The target is the FAD assembly factor SdhE from Gammaproteobacteria.

Target sequence: MDQREEWNRAKWASRRGLLELDLLLAPFVTEAFLELNAVLRQDYRELLFQDDQDLMEWIMGRSAITENRFLPVIEEIRRFHGIGA

Starting nanobody, numbered sequentially along the chain: QLQLVESGGGLVQAGGSLRLSCTASGRSNHLGWFRQGPGKEREFVASIFRSGEYTYYADSVKGRFTISRDNAKNTLYLQMNSLKSEDTAVYYCAKVQLVLAGGRLVFIPDYDVWGKGTRVTVSS

The two are predicted to dock like this:
Amino acid sequence: MDQREEWNRAKWASRRGLLELDLLLAPFVTEAFLELNAVLRQDYRELLFQDDQDLMEWIMGRSAITENRFLPVIEEIRRFHGIGA
Amino acid sequence: QLQLVESGGGLVQAGGSLRLSCTASGRSNHLGWFRQGPGKEREFVASIFRSGEYTYYADSVKGRFTISRDNAKNTLYLQMNSLKSEDTAVYYCAKVQLVLAGGRLVFIPDYDVWGKGTRVTVSS
């Protein structure tokens, strides 16, 4: 899969229809996704298969997710938005 | 370290327009304008992400103010139209942070990355 197609699929999957999630994900995928290494890009794409409640809890409720395999990419989203800085 | 310098404030009559500028010394993903009126707490005005594609406004300024940025100049703008006396404030450029409050995301400034402010006075 070329990187443009990967990006387009990630942008599409980032549109959740939940206002708060769209605010967290849409700017991130548009502006930061291509700067991620290949492992983090794959982790992000897999993260998008999780349900919206889990995504919100993980991104905004950071202290509860120390054993989450998505932690590295969740930290990139948090850093992009200055959450928990 | 990101540093922010505001300019463009002044005295303007109600119904008038003014454009504020904020020059940044470096890159930031999410910049915005906050203001503090006489005897009031600081409040969010508008914000913009790096691409310029995502912008957000306080309800009190929607339709009257437009935020934009020019990344080649590292400059953030606030075009203020149809000014009202309640828009009188010191306007601050800041790096924007997100916090969750009452189930809603709220924009707050990063207190380590504030400008000095530029004064806007709207006369009737």
């Amino acid at each position: 899969m070329d990187q443009r197609e990967e990006w387009n699929r990630a942008k599409w999957a980032s549109r959740r229809g939940l206002l708060e999630l769209d605010l967290l994900l849409a700017p991130f995928v548009t502006e930061a996704f291509l700067e991620l290494n290949a492992v983090l890009r794959q982790d992000y794409r897999e993260l998008l298969f999780q349900d919206d409640q889990d995504l919100m809890e993980w991104i905004m409720g950071r202290s509860a997710i120390t054993e989450n395999r998505f932690l590295p990419v969740i930290e990139e989203i948090r850093r992009f938005h200055g959450i928990g800085a | 370290q990101l540093q922010l310098v505001e300019s463009g404030g002044g005295l303007v009559q109600a119904g008038g327009s003014l454009r504020l500028s904020c020059t940044a010394s470096g890159r930031s993903n999410h910049l915005g304008w906050f203001r503090q009126g006489p005897g009031k707490e600081r409040e969010f005005v508008a914000s913009i992400f790096r691409s310029g594609e995502y912008t957000y406004y306080a309800d009190s300024v929607k339709g009257r103010f437009t935020i934009s940025r020019d990344n080649a100049k590292n400059t953030l703008y606030l075009q203020m139209n149809s000014l009202k006396s309640e828009d009188t404030a010191v306007y601050y450029c800041a790096k924007v942070q997100l916090v969750l409050a009452g189930g809603r995301l709220v924009f707050i400034p990063d207190y380590d990355v504030w400008g000095k402010g530029t004064r806007v006075t709207v006369s009737s």

All structures and binding effects described here are computed, not measured.

## Step 1: Y54T and V99L

Binder Y54 lies against target A26, P27 and T30 and hydrogen-bonds to T30, while binder V99 grazes target M60. The modeled complex suggests that Y54T with V99L loosens binding, so the starting sequence remains the working design. T54 keeps only P27 and adds a hydrogen bond to target E31, while L99 makes no lasting contact. Losing the ring is a plausible cause, though neither substitution is isolated.

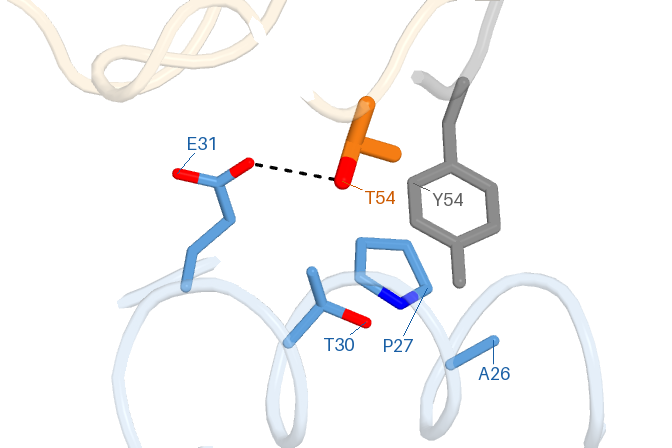
Y54T, with the old side chain gray, the new one orange, and target A26, P27, T30 and E31 blue. These views use one predicted model apiece and draw its polar contacts as dashes; only those that persist from model to model count as bonds in the text.

## Step 2: N29L and R104Y

Binder N29 rests on target F80 and hydrogen-bonds to its backbone, and binder R104 forms a salt bridge with target E20. Relative to the working design, N29L with R104Y is predicted to bind far worse and is dropped. No reliable pose emerges. Leucine cannot supply the side-chain hydrogen bond, nor tyrosine the charge, and either loss may matter.

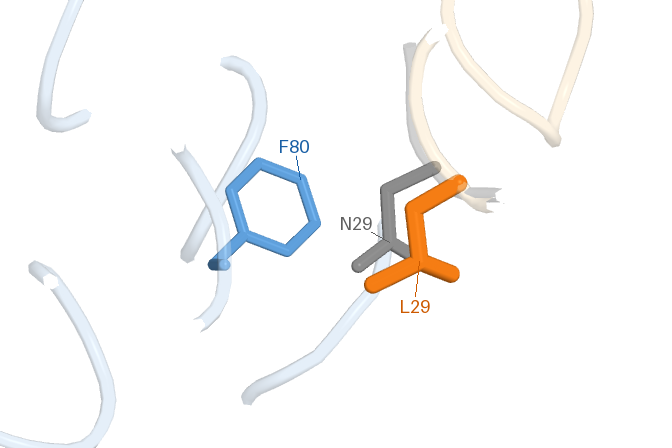
N29L beside target F80.

## Step 3: F49Y and Y56R

Binder F49 contacts target P27, F80 and H81, and binder Y56 covers target L23. Together, F49Y and Y56R decrease predicted affinity, and the pair is discarded. Y49 keeps its contacts and adds a hydrogen bond to H81. R56 only brushes L23, which binder L98 and F107 also release, suggesting a disturbed hydrophobic cluster.

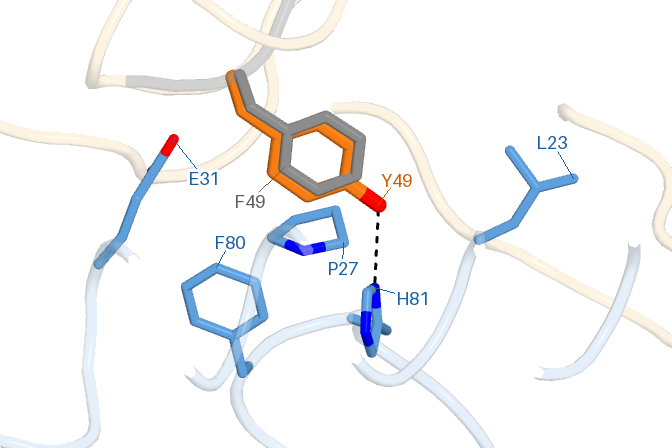
F49Y among target L23, P27, E31, F80 and H81.

## Step 4: Y54F

Y54F removes the binder hydroxyl that bonds to target T30. This variant is predicted to be a stronger binder and becomes the working design. F54 still lies across target A26, P27 and T30. The ring appears to do the useful work, and the hydrogen bond may not repay the cost of stripping water from the hydroxyl.

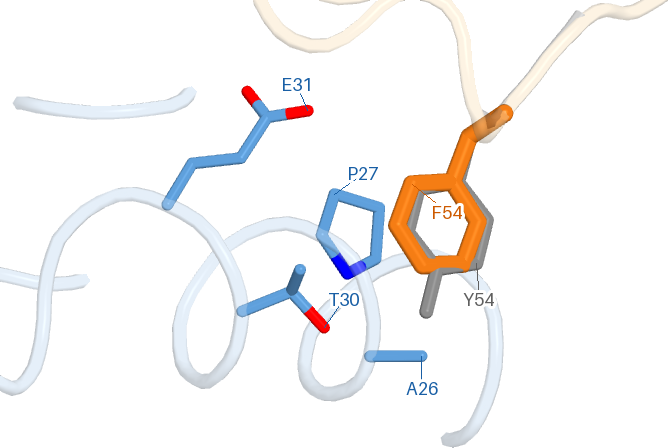
Y54F against target A26, P27, T30 and E31.

## Step 5: F54S

F54S removes the binder ring spanning target A26, P27 and T30. The modeled complex suggests much looser binding, so F54 stays. S54 reaches only P27, and binder R50 loses a backbone hydrogen bond to target E31. Serine is probably too small and polar to cover this helical surface.

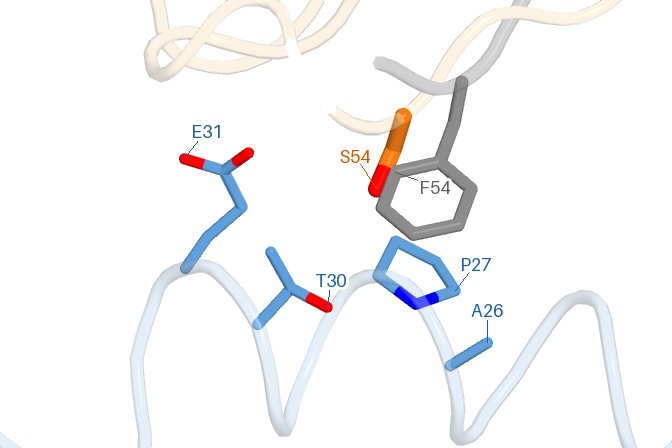
F54S against target A26, P27, T30 and E31.

## Step 6: H30I and Q97R

Binder H30 has no stable target contact, and binder Q97 skims target H81 and G82. Relative to the working design, H30I with Q97R is predicted to bind better, and both are carried forward. I30 lightly touches target F80 and H81, while R97 settles against G82. A closer fit where the target's last helix ends may explain the gain, but neither substitution can be credited alone.

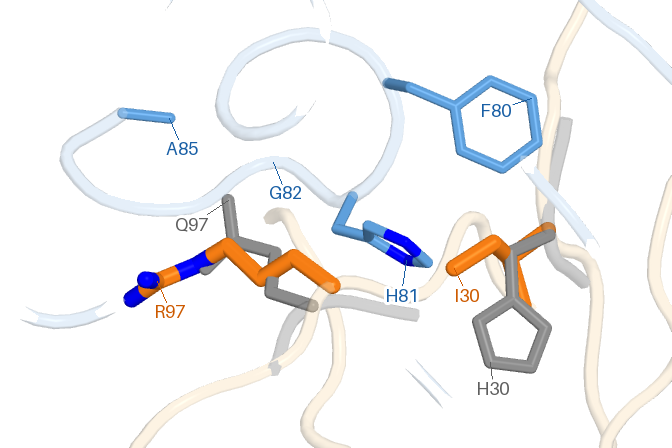
Q97R and H30I near target F80, H81, G82 and A85.

## Step 7: A101R

Binder A101 makes no persistent contact with the target. A101R leaves predicted affinity essentially unaltered and is not kept. The arginine also finds no partner, which likely explains the neutral result.

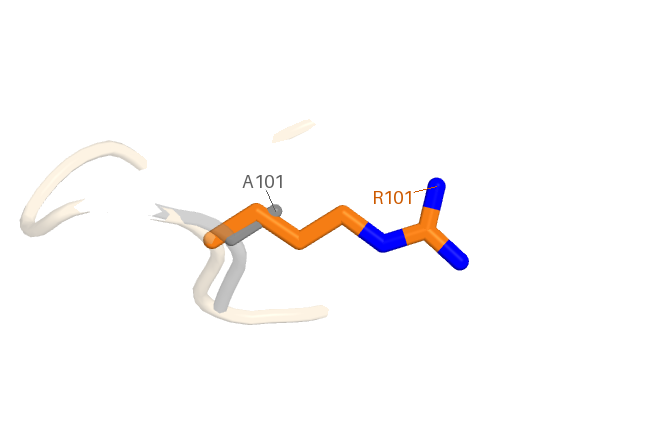
A101R, with no target residue close enough to draw.

## Step 8: L100Y

Binder L100 leans on target M60. The L100Y variant is predicted to be about as effective a binder as the working design, which retains leucine. Y100 also meets M60, so this site seems to accept either an aliphatic or an aromatic surface.

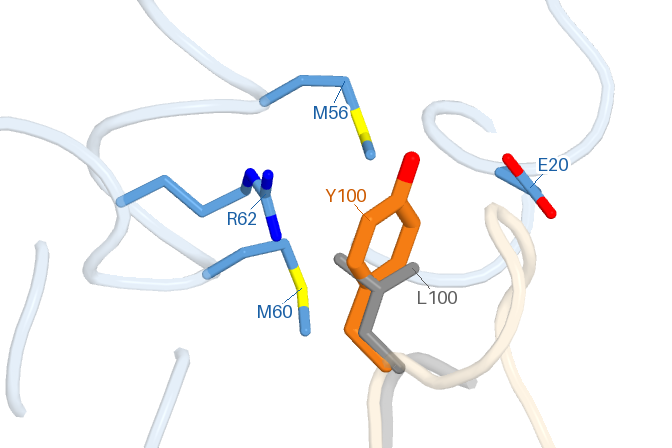
L100Y near target E20, M56, M60 and R62.

## Step 9: S51L and L105F

Binder S51 holds target E31 through backbone and side-chain hydrogen bonds, and binder L105 nestles among target E20, L23, L24 and M60. Modeling suggests that S51L with L105F greatly loosens binding, and both are rejected. The binder cannot be placed with confidence. Loss of the serine hydroxyl or crowding by phenylalanine could be responsible.

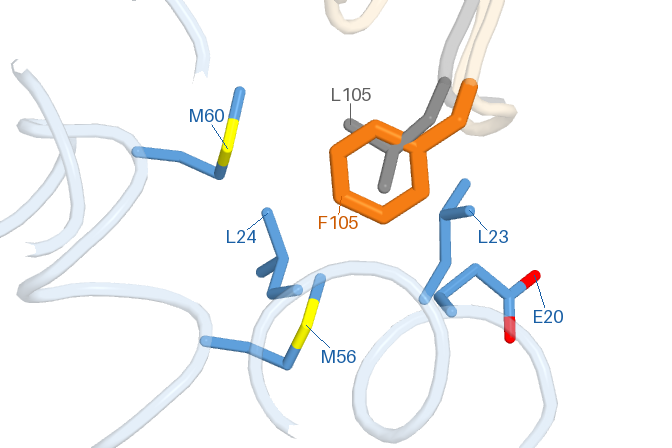
L105F among target E20, L23, L24, M56 and M60.

## Step 10: F54W and Y56I

Binder F54 covers target A26, P27 and T30, and binder Y56 meets target L23. With F54W and Y56I, the nanobody is expected to bind far worse, so the working design stands. There is no dependable pose to inspect. Tryptophan may be too bulky, or the shorter, branched isoleucine may fit poorly against L23.

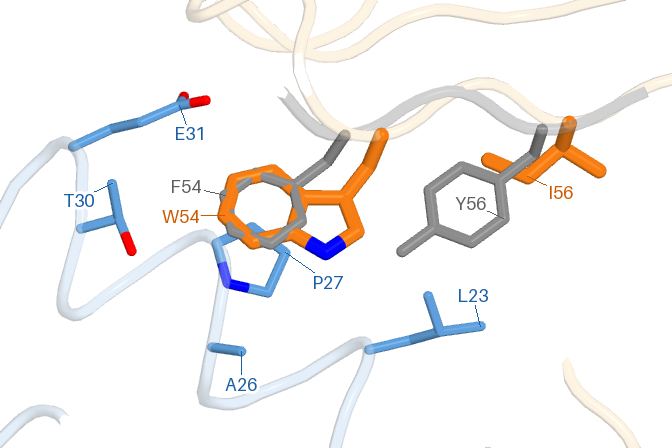
F54W and Y56I along target L23, A26, P27, T30 and E31.

## Step 11: F49Y and V99A

Binder F49 now touches target L23, P27, F80 and H81, while binder V99 grazes target M60. Combining F49Y with V99A increases predicted affinity, and both enter the working design. Y49 gives up L23 but hydrogen-bonds to H81, and A99 still grazes M60. Binder I30 closes onto H81, and binder L105 leaves L23.

Better engagement of H81 is a likely reason, although V99A may contribute. The same hydrogen bond appears in step 3, which points to Y56R as the liability there, albeit in a different background.

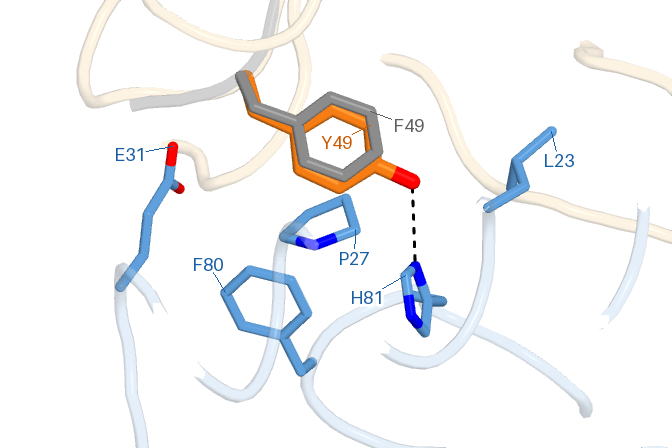
F49Y among target L23, P27, E31, F80 and H81.

## Step 12: Y49V and F107V

Binder Y49 bridges target P27, F80 and H81, and binder F107 rests on target L23. The variant carrying Y49V and F107V is predicted to be a much weaker binder and is set aside. V49 touches only target P27 and E31, V107 loses steady contact, and binder N29 loses its hydrogen bond to F80. Valines seem too short to replace these rings, despite new contacts such as a salt bridge from binder E53 to target K11.

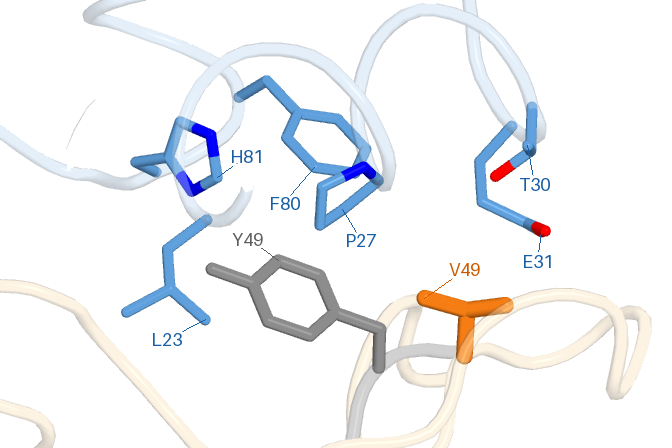
Y49V near target P27, E31, F80 and H81.

## Step 13: I30H and F54Y

I30H and F54Y restore starting residues where the binder contacts target H81 and the A26, P27 and T30 patch, respectively. The modeled complex suggests looser binding, and neither is kept. Y54 regains its bond to T30, but H30 leaves H81, and binder L98 and F107 lose target L23. This agrees with step 4, although the two reversions are not separated here.

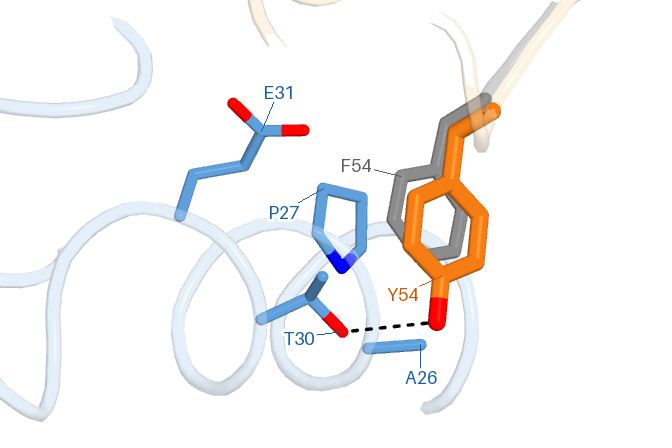
F54Y against target A26, P27, T30 and E31.

## Step 14: L98Y

Binder L98 fits among target L23, H81 and I83, with a backbone-to-backbone hydrogen bond to H81. Relative to the working design, L98Y is predicted to bind far worse, so leucine stays. Y98 preserves that bond but trades L23 and I83 for target L24, and binder F107 also loses L23. The site appears too tight for a rigid aromatic ring.

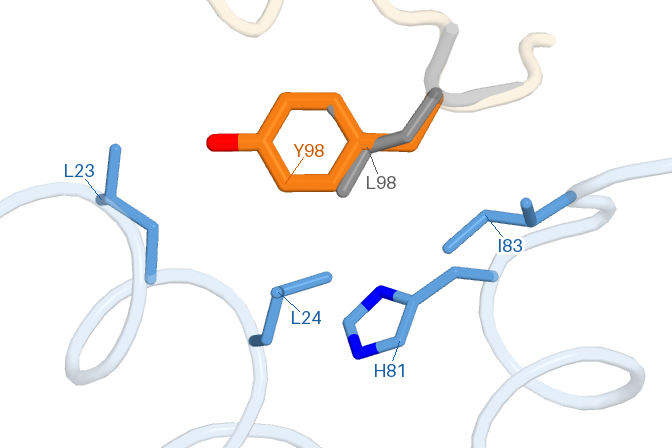
L98Y among target L23, L24, H81 and I83.

## Step 15: R97F and L98F

Binder R97 lies against target G82, and binder L98 touches target L23, H81 and I83. R97F with L98F sharply decreases predicted affinity and is discarded. F97 keeps G82 and F98 keeps H81 and I83, but L23 loses both binder residue 98 and F107. The parallel with step 14 implicates aromatic bulk at 98, though removing the arginine's charge may also hurt.

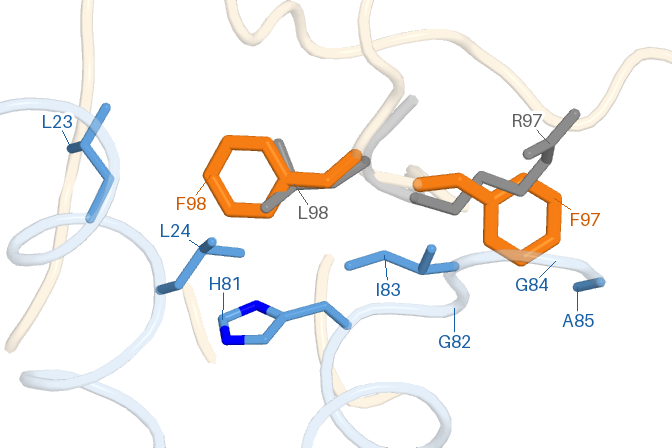
L98F and R97F near target L23, H81, G82 and I83.

## Step 16: E53A and Y56R

Binder E53 scarcely reaches target T30, while binder Y56 sits on target L23. The variant with E53A and Y56R is expected to be a weaker binder and is not adopted. A53 has no stable contact. R56 reaches L23, but binder L98 and F107 lose it, as in step 3. A charged side chain may unsettle this cluster, although Y56R is never tested alone.

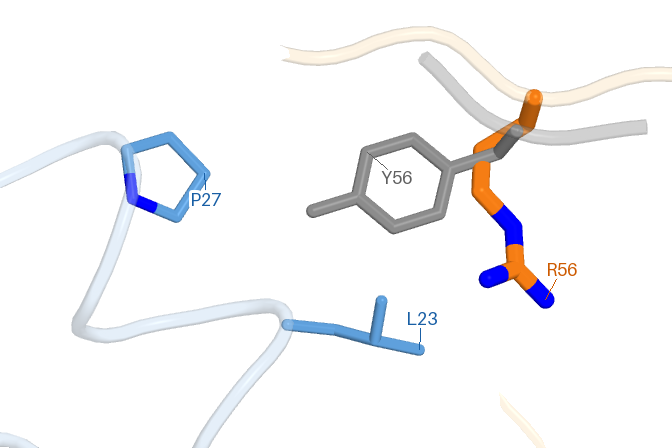
Y56R beside target L23 and P27.

## Step 17: Y49K and L105N

Binder Y49 engages target P27, F80 and H81, and binder L105 contacts target E20, L24 and M60. Modeling suggests that Y49K with L105N greatly loosens binding, leaving the working design unchanged. No trustworthy pose results. Both substitutions put strongly polar groups against largely nonpolar surfaces, which probably makes burial costly.

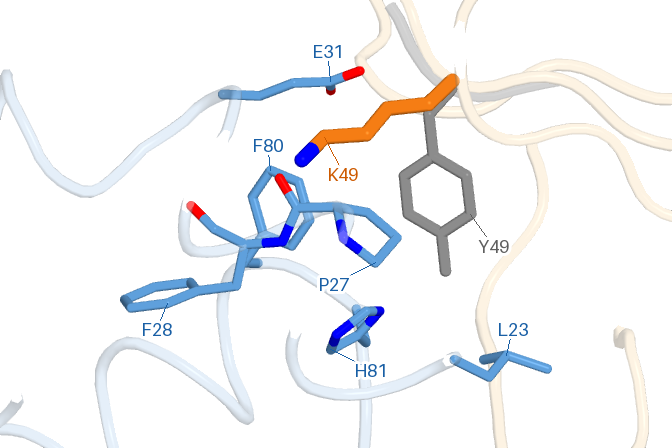
Y49K laid onto the earlier design's pose, near target L23, P27, F28, E31, F80 and H81.

## What the predictions favor

The best design carries H30I, F49Y, Y54F, Q97R and V99A. It is predicted to bind far better than the start, with a confidently modeled interface.

Final sequence: QLQLVESGGGLVQAGGSLRLSCTASGRSNILGWFRQGPGKEREFVASIYRSGEFTYYADSVKGRFTISRDNAKNTLYLQMNSLKSEDTAVYYCAKVRLALAGGRLVFIPDYDVWGKGTRVTVSS

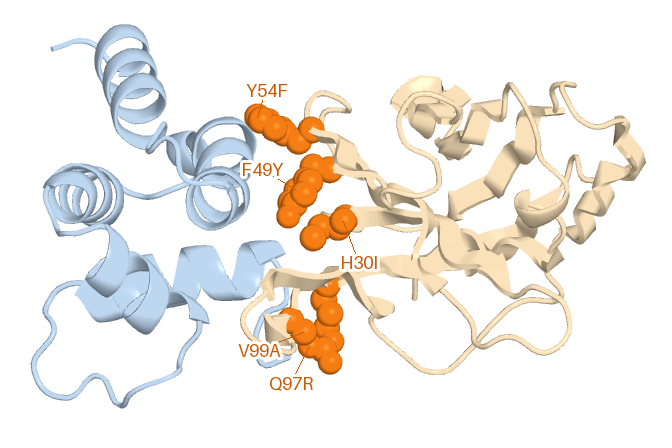
The final complex, with the target pale blue, the binder pale orange and side chains that differ from the start as orange spheres.

The predictions favor closely fitted hydrophobic side chains. On the binder, these are phenylalanine at 54 over target A26, P27 and T30, tyrosine at 49 bridging target P27, F80 and H81, and leucine at 98, joining Y56 and F107 around target L23. Binder L105 covers target L24 and M60, while binder I30 and R97, favored as a pair, meet target H81 and G82.

The polar contacts retained run from binder N29 to the backbone of target F80, from binder R50 and S51 to target E31, and from R50 to target E35. Binder positions 100 and 101 tolerate the substitutions tried without predicted gain.

Single substitutions argue against a small polar residue at 54 and tyrosine at 98. Paired substitutions argue, less directly, against arginine at 56, tryptophan at 54, phenylalanine at 98, losing the rings at 49 and 107, and replacing N29, S51, R104 or L105.